# Side-chain swaps in a minibinder for an AA1-like domain protein

The target is an AA1-like domain-containing protein from Clavicipitaceae.

Target sequence: MHISTILTISLATTAFSRAADKVCTSTSSATLTWRITNFDYHSLETFTTPAHQNDYGSANFTLENSALSYRTTCAGVSAQAPDYFYGDKVYECETPADEKGDMSRFAFDKKSGVLRINQTWVCERDGSRFDGLGEVRLDLKCREDRWVNPEWKMGEDYSRRSVSCGRVDVPVNITYLQGTA

Starting binder: MKVLDEASQILDGGRSVDFPIDFDDLAEALSDAPDGEYDVLQRLPDGSLRRMKVFVDDGDVRSIFFREDEQ

Predicted complex (target, then binder):
């Protein structure tokens, strides 16, 4: 009794798929690069009355890892005036839902300009896994805008102070990499 | 077994190529190596060298490790 043989077309398409899988492990272990794009810092301090203040700071950027087919959106928010980001809080970035083994995190110190990145990713078709740390000192160009309501009345904002810094595109220095297969 | 020195250059056969060593290159170069830890110099695309640790276990390259402050 012969088992029916399914005719398989073992052509360039198969080799092309395997080349794509090897690119993840090869890139991760040999030519890994990280870039930050569109890094933007913004803070807003609003007096809704002379006696009541709301404080808000945000940091946003895109992380590009040369071994990944997707870009990672990172964002952090803080109400801890005056610098909002002190390098001690870790923020999680967004990861595609189907990339369950992947994780990206950052910490930002506004005063020094240091951004620290931690990323873990899996090359699923290869069975490899990587964990990386990196950092970069951002040269932020900041502008402060201040507004005071000259004819303030109840129900209007009293004053605002905003700080905007960015937009910065830079490579990240990789300070640690571990890979397993 | 010798520690791989100029691994990217060795694999290149002496010709200058901006190509780094990956897991497959390391596994081939260490295919007859005893289990253990190896120091490897990896040539990066910018021409600089990076020292990595490579761990061979059960005849295979199992992990790599790079840390900037150990260069």
């Amino acid at each position: 009794m012969h088992i029916s043989t399914i005719l398989t077309i073992s052509l360039a398409t198969t080799a092309f798929s395997r080349a794509a899988d090897k690119v993840c492990t090869s890139t991760s272990s040999a030519t890994l690069t990280w870039r930050i794009t569109n890094f933007d810092y913004h803070s807003l301090e609003t007096f809704t009355t002379p006696a009541h203040q709301n404080d808000y700071g945000s940091a946003n950027f895109t992380l590009e890892n040369s071994a990944l087919s997707y870009r990672t959106t990172c964002a952090g928010v803080s109400a801890q005036a005056p610098d909002y980001f002190y390098g001690d809080k870790v923020y999680e970035c967004e990861t595609p839902a189907d990339e369950k083994g992947d994780m990206s995190r950052f910490a930002f110190d506004k005063k020094s300009g240091v951004l620290r990145i931690n990323q873990t990713w899996v090359c699923e078709r290869d069975g490899s896994r990587f964990d990386g740390l990196g950092e970069v000192r951002l040269d932020l160009k900041c502008r402060e805008d201040r507004w005071v309501n000259p004819e303030w009345k109840m129900g209007e904002d009293y004053s605002r102070r905003s700080v905007s810094c960015g937009r910065v595109d830079v490579p990240v220095n990789i300070t640690y990499l571990q890979g397993t297969a | 077994m010798k520690v791989l020195d100029e691994a990217s250059q060795i694999l290149d056969g002496g010709r200058s190529v901006d190509f780094p060593i990956d897991f497959d290159d390391l596994a081939e170069a260490l295919s007859d190596a005893p289990d253990g830890e190896y120091d490897v110099l990896q040539r990066l695309p910018d021409g600089s060298l990076r020292r990595m640790k490579v761990f061979v276990d059960d005849g295979d390259v199992r992990s790599i490790f790079f840390r900037e402050d150990e260069q």

All structures and binding changes here are computer predictions, not laboratory measurements.

## The binder's loop, second helix and third strand

Trial 1 is Ile21→Met + Arg67→Met. The binder's Ile21, in a loop, grazes target Ser29 and Ala30, while Arg67, on its third strand, brushes target Thr175 and Tyr176. Is this variant predicted to bind better, worse or the same as the starting design, our template?

Result: Much worse. No reliable placement on the target emerges. Such light contacts do not explain the loss, and neither swap can be singled out.

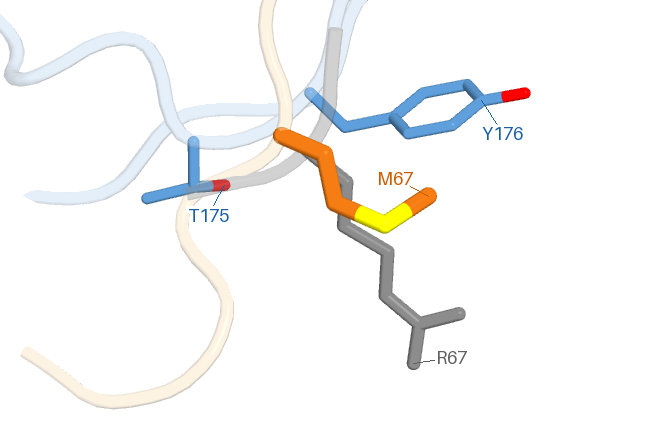
Arg67→Met beside target Thr175 and Tyr176, with the old side chain gray, the new one orange and target residues blue. Each close-up shows one of several predicted models, with close polar atoms joined by dashes; some don't hold up in repeat predictions, and the text doesn't count them.

Trial 2 is Pro20→Glu + Ile64→Val. The binder's loop residue Pro20 has no lasting target contact. Ile64, on the third strand, rests against target Ser29 and Gly179 and forms a backbone hydrogen bond with Gly179. What does this pair do to predicted affinity?

Result: Lowers it sharply, leaving the binding position uncertain. The shorter valine may underfill its space, or the loop may need proline's rigidity.

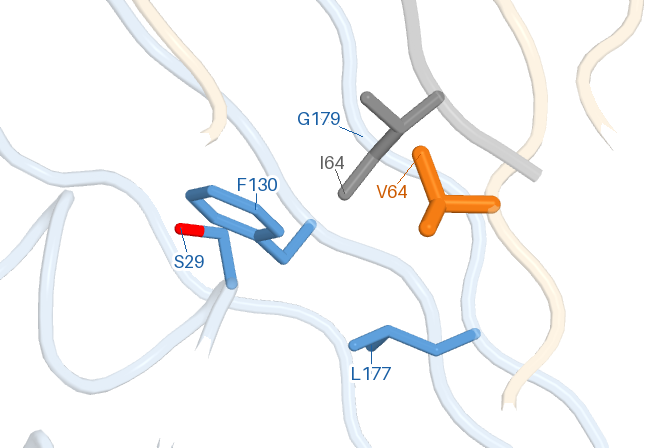
Ile64→Val with target Ser29, Phe130, Leu177 and Gly179.

Trial 3, Ile21→Tyr + Ile64→Tyr, replaces the binder's isoleucines near target Ala30 and against target Gly179. Does it strengthen modelled binding?

Result: No, it gets far weaker, with no dependable complex. Either bulky ring could crowd the place where the binder's loop and strand approach target Ser29.

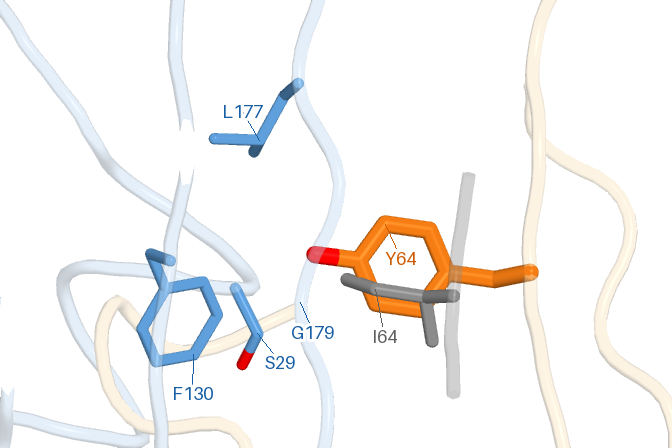
Ile64→Tyr, overlaid on the template's pose, with target Ser29, Phe130, Leu177 and Gly179.

Trial 4 is Ile21→Val + Phe23→Asp. Besides Ile21's glancing contact, this changes Phe23, on the binder's second helix, whose ring lies against target Thr25, Phe130 and Gly179. Should the pair be avoided?

Result: Yes, predicted binding drops steeply, and the binder finds no clear seat. Putting a small, charged group on a largely nonpolar patch is a plausible cause, though valine may contribute.

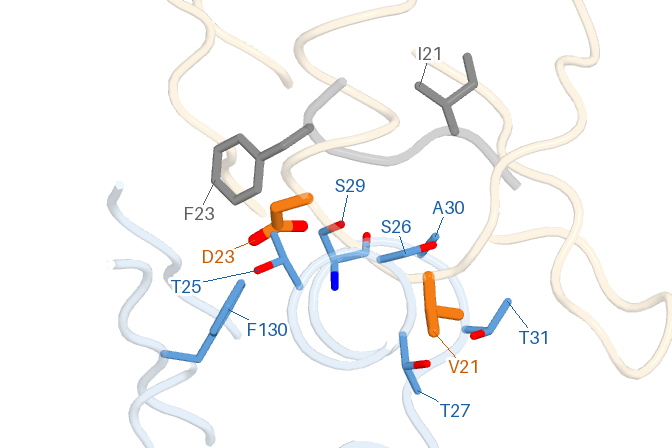
Ile21→Val + Phe23→Asp, overlaid on the template's pose, near target Thr25, Ser29, Ala30 and Phe130.

Trial 5 is Phe23→Leu + Leu44→Ala. It replaces that same ring and trims Leu44, on the binder's first strand, which just reaches target Ala30. What's the verdict?

Result: Unfavourable, with weaker predicted binding and an uncertain placement. Leucine is hydrophobic but may cover the patch less well than a flat ring. The alanine could also be responsible.

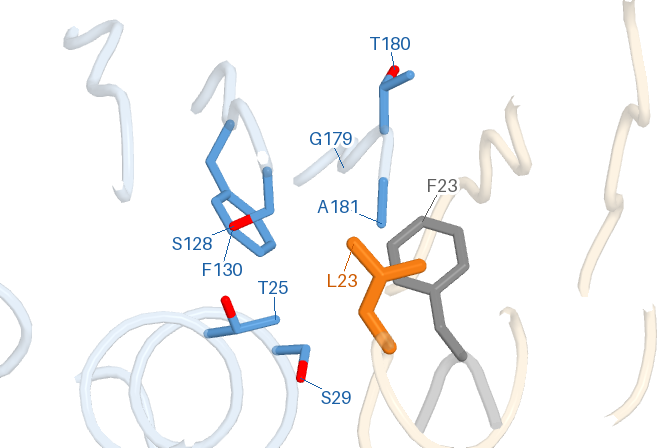
Phe23→Leu near target Thr25, Ser29, Phe130 and Gly179.

## The paired strands and the patch around target Phe130

Trial 6 is Phe65→Val. On the binder's third strand, Phe65 leans on target Tyr176 and Gln178. Is the variant predicted to be better, worse or the same as the template?

Result: Much better, and it becomes the template. Val65 keeps the contact with target Gln178 and gives up Tyr176, so added contact is not the explanation. Valine branches close to the backbone and favors strand geometry, which may steady the pairing with the target's strand.

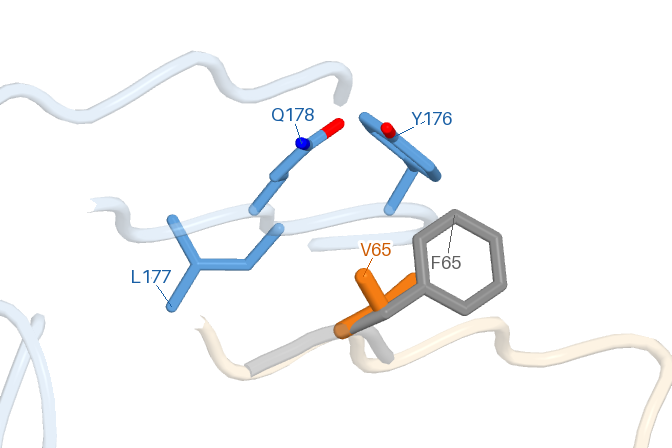
Phe65→Val with target Tyr176, Leu177 and Gln178.

Trial 7 is Phe23→His. In the new template, the binder's Phe23 touches target Thr25 and Ala181. What does the swap do to computed affinity?

Result: Lowers it greatly, and no convincing complex forms. Histidine keeps a ring, but a smaller, more polar one, suggesting that this site needs a broad hydrophobic surface.

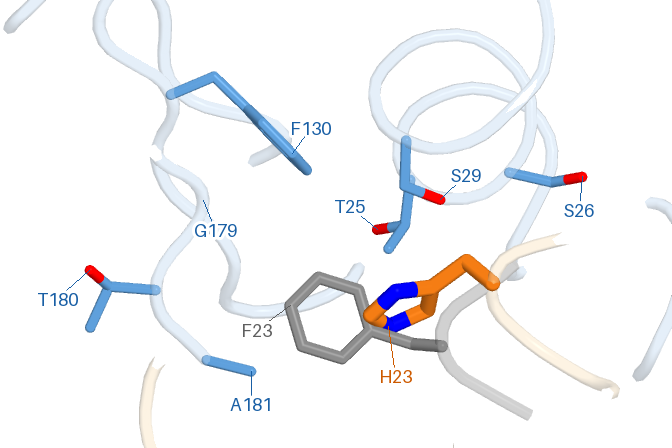
Phe23→His, overlaid on the template's pose, near target Thr25, Phe130 and Ala181.

Trial 8 is Phe23→Trp + Ile64→Leu. The binder's Phe23 meets target Thr25 and Ala181, and Ile64 meets target Ser29 and Gly179. Does the pair strengthen predicted binding?

Result: Yes, and both swaps enter the template. The binder shifts, and Trp23 spreads across target Thr25, Ser29, Phe130, Gly179, Thr180 and Ala181, with a backbone hydrogen bond to Ser29. Leu64 retains only its backbone bond to target Gly179. The larger ring plausibly fills the patch while leucine makes room, but neither swap is tested alone.

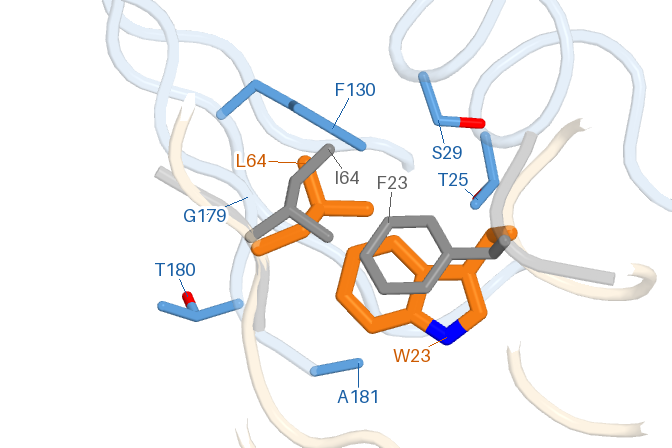
Phe23→Trp + Ile64→Leu with target Thr25, Ser29, Phe130, Gly179, Thr180 and Ala181.

Trial 9 is Leu64→Glu. The binder's Leu64 engages the target only through its backbone bond to Gly179. Should this swap be avoided?

Result: Yes, modelled binding collapses, with no trustworthy placement. Glutamate could make the same backbone bond, so the likely problem is burying its charge near target Phe130 and Leu177.

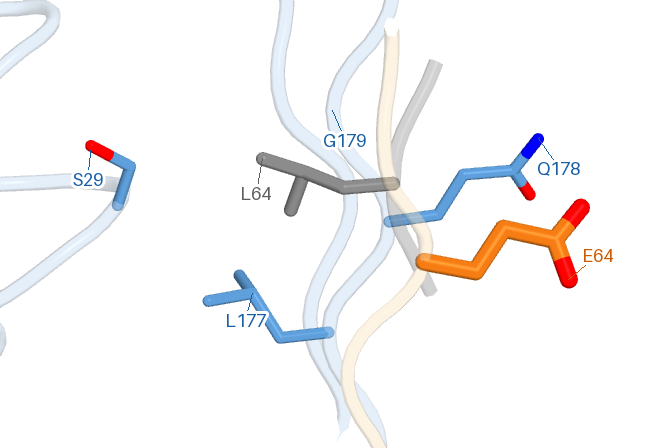
Leu64→Glu, overlaid on the template's pose, with target Ser29, Leu177, Gln178 and Gly179.

## The ends of the binder's third strand and its second helix

Trial 10 is Arg62→Phe + Glu68→Met. At one end of the binder's strand, Arg62 bonds backbone to backbone with target Ala181. Just past the other, Glu68 hydrogen-bonds to target Asn173, and both rests on target Thr175 and pairs with its backbone. What's the verdict?

Result: Strongly unfavourable for predicted binding, and the complex is unresolved. Methionine is a poor substitute for glutamate as a hydrogen-bond partner, though losing arginine may matter as much.

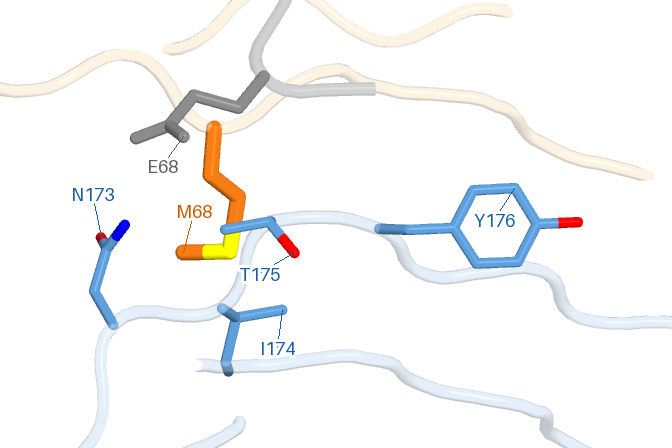
Glu68→Met, overlaid on the template's pose, with target Asn173, Ile174, Thr175 and Tyr176.

Trial 11 is Asp25→Glu + Leu64→Phe. The binder's Asp25, on the second helix, makes no consistent target contact, and Leu64 holds the backbone of target Gly179. Is predicted binding better, worse or the same?

Result: Worse. Glu25 stays clear of the target, while Phe64 keeps the backbone bond and presses on target Ser29, Phe130, Leu177 and Gly179. The binder moves, and its Ile21, Leu44 and Phe66 gain contacts with target Ser26, Leu32 and Leu177, respectively. However, its Asp22 loses target Ser26 and its Trp23 loses target Phe130. The new ring may compete with tryptophan, trading valuable contacts for poorer ones.

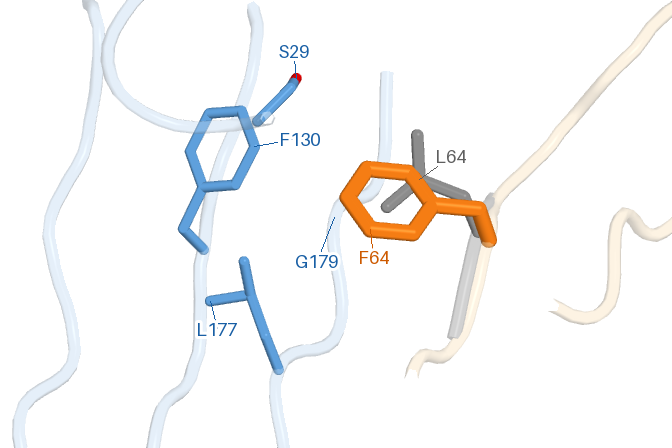
Leu64→Phe with target Ser29, Phe130, Leu177 and Gly179.

Trial 12 is Asp24→Asn + Arg62→Gln. Asp24, on the binder's second helix, forms a salt bridge with target Lys22, and Arg62 pairs with the backbone of target Ala181. What happens to expected affinity?

Result: It falls a long way, with no settled binding position. Both swaps remove a charge. Neutral asparagine cannot keep the salt bridge, a plausible cost that cannot be separated from arginine's loss.

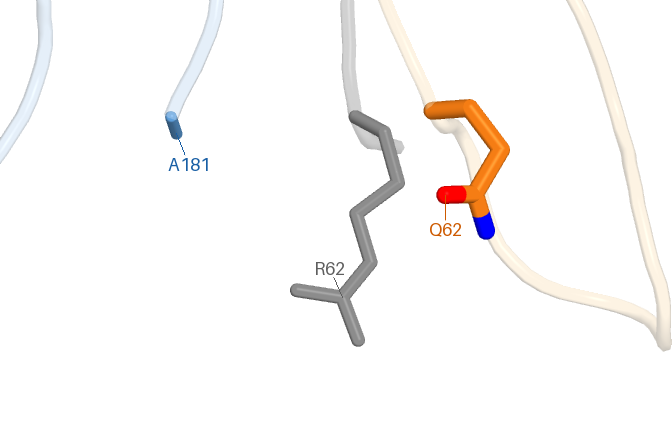
Arg62→Gln beside target Ala181.

## The binder's aromatic side chains

Trial 13 is Trp23→Gln. The binder's Trp23 spans the target patch from Thr25 and Ser29 to Phe130 and Gly179 through Ala181. Does the swap strengthen predicted binding?

Result: No, it becomes far weaker, and the binder cannot be placed reliably. As with histidine and aspartate, a smaller polar side chain probably leaves this patch poorly covered.

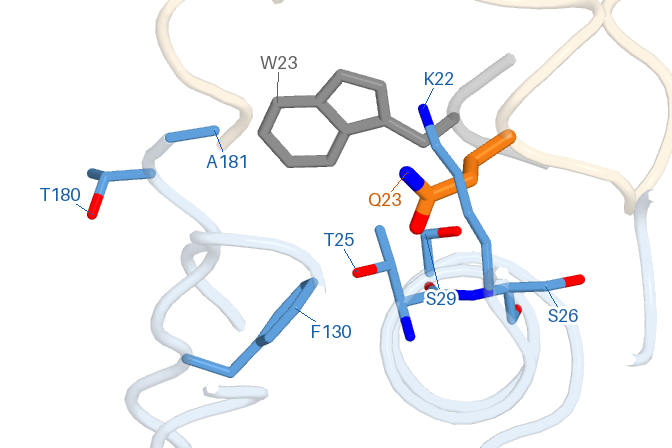
Trp23→Gln, overlaid on the template's pose, near target Thr25, Ser29, Phe130 and Ala181.

Trial 14 is Phe66→Glu + Arg67→Leu. On the binder's third strand, Phe66 lies against target Thr175 and Tyr176 and bonds to the backbone of Leu177. Arg67 now also rests on target Tyr176. Should the pair be avoided?

Result: Yes, computed binding plunges, without a credible complex. Glutamate puts charge where a nonpolar ring sat, and leucine lacks arginine's reach, so either might undo the packing.

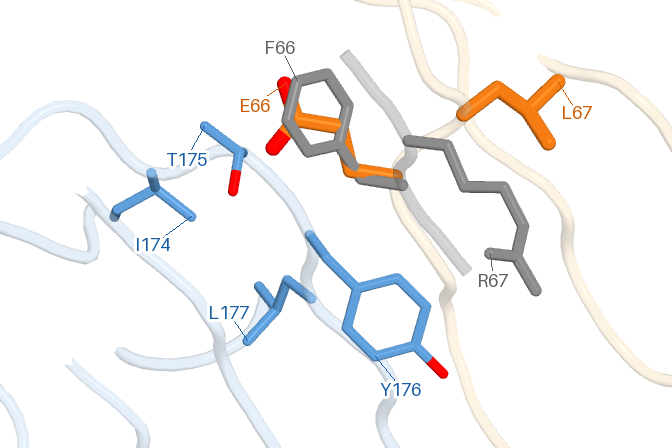
Phe66→Glu + Arg67→Leu, overlaid on the template's pose, with target Ile174, Thr175, Tyr176 and Leu177.

Trial 15 is Phe66→Met alone, replacing the binder's ring against target Thr175 and Tyr176 with a flexible nonpolar chain. What's the verdict?

Result: Unfavourable, with much weaker predicted binding. The binder shifts, and Met66 touches target Ile174, Tyr176 and Leu177, keeping the backbone bond but losing Thr175. Hydrophobicity seems insufficient here; the ring's rigid shape probably matters.

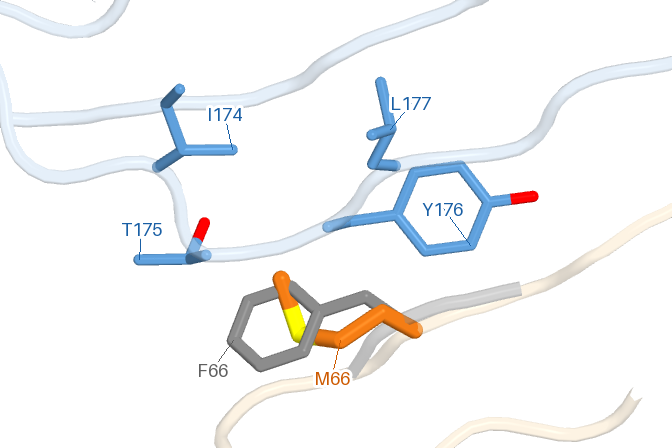
Phe66→Met with target Ile174, Thr175, Tyr176 and Leu177.

## The binder's loop and the target's helix

Trial 16 is Asp22→Thr + Arg62→His. The binder's loop residue Asp22 sits against target Ser26 and hydrogen-bonds to it, while Arg62 holds the backbone of target Ala181. Is the variant predicted to be better, worse or the same?

Result: Much worse. Thr22 still touches target Ser26 but without the hydrogen bond, and His62 keeps its backbone pairing. The binder moves, breaking its Asp24 salt bridge to target Lys22 and its Glu68 bond to target Asn173. These polar losses may explain the drop, whichever swap sets them off.

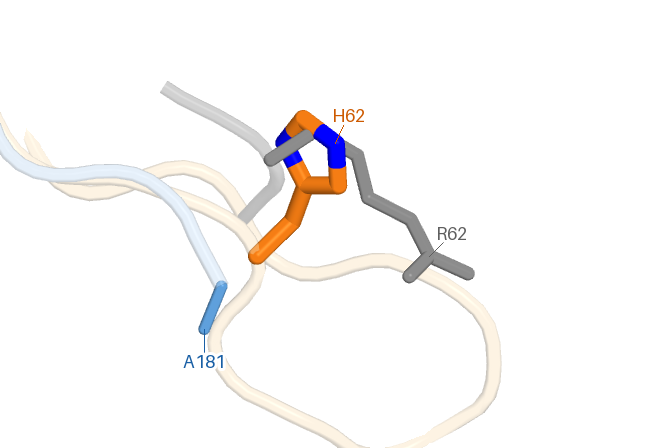
Arg62→His beside target Ala181.

Trial 17 is Ile21→Gly, removing the binder's loop side chain that skims target Ser29 and Ala30. What does it do to predicted affinity?

Result: Raises it, and the swap joins the template. Gly21 remains just within reach of the same residues, while the binder shifts and its Phe66 gains packing on target Leu177. That contact also appeared in trial 11, so it is an incomplete explanation. Glycine's small size and flexibility may let the loop settle more comfortably.

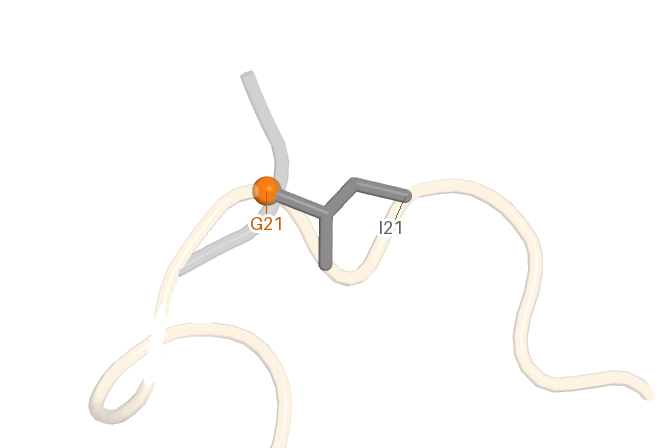
Ile21→Gly, with no target residue near enough to be drawn.

## What the target asks of a binder

The best design carries Ile21→Gly + Phe23→Trp + Ile64→Leu + Phe65→Val. It is predicted to bind far better than the start, with a confidently modelled interface.

Final binder: MKVLDEASQILDGGRSVDFPGDWDDLAEALSDAPDGEYDVLQRLPDGSLRRMKVFVDDGDVRSLVFREDEQ

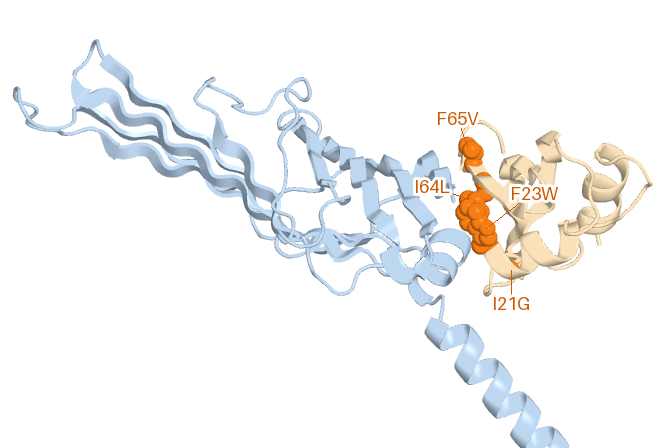
The final complex, with the target pale blue, the binder pale orange and side chains that differ from the start as orange spheres.

The predictions favor a binder strand that pairs, through positions 62, 64, 66 and 68, with the backbone of target Ala181, Gly179, Leu177 and Thr175. Along it they favor a moderately sized hydrophobic residue at 64, compact valine at 65 and phenylalanine at 66. Binder position 23 does best with a large aromatic, tryptophan alongside Leu64, covering the patch around target Thr25, Ser29 and Phe130. Glycine suits the nearby loop position 21.

They also favor keeping the binder's Asp22, Asp24 and Glu68 as partners for target Ser26, Lys22 and Asn173, along with Arg62 and Arg67, although these are changed only in paired swaps. They argue against smaller or polar side chains at binder position 23, against charge at 64 and, less certainly, a ring there, and against giving up the ring at 66.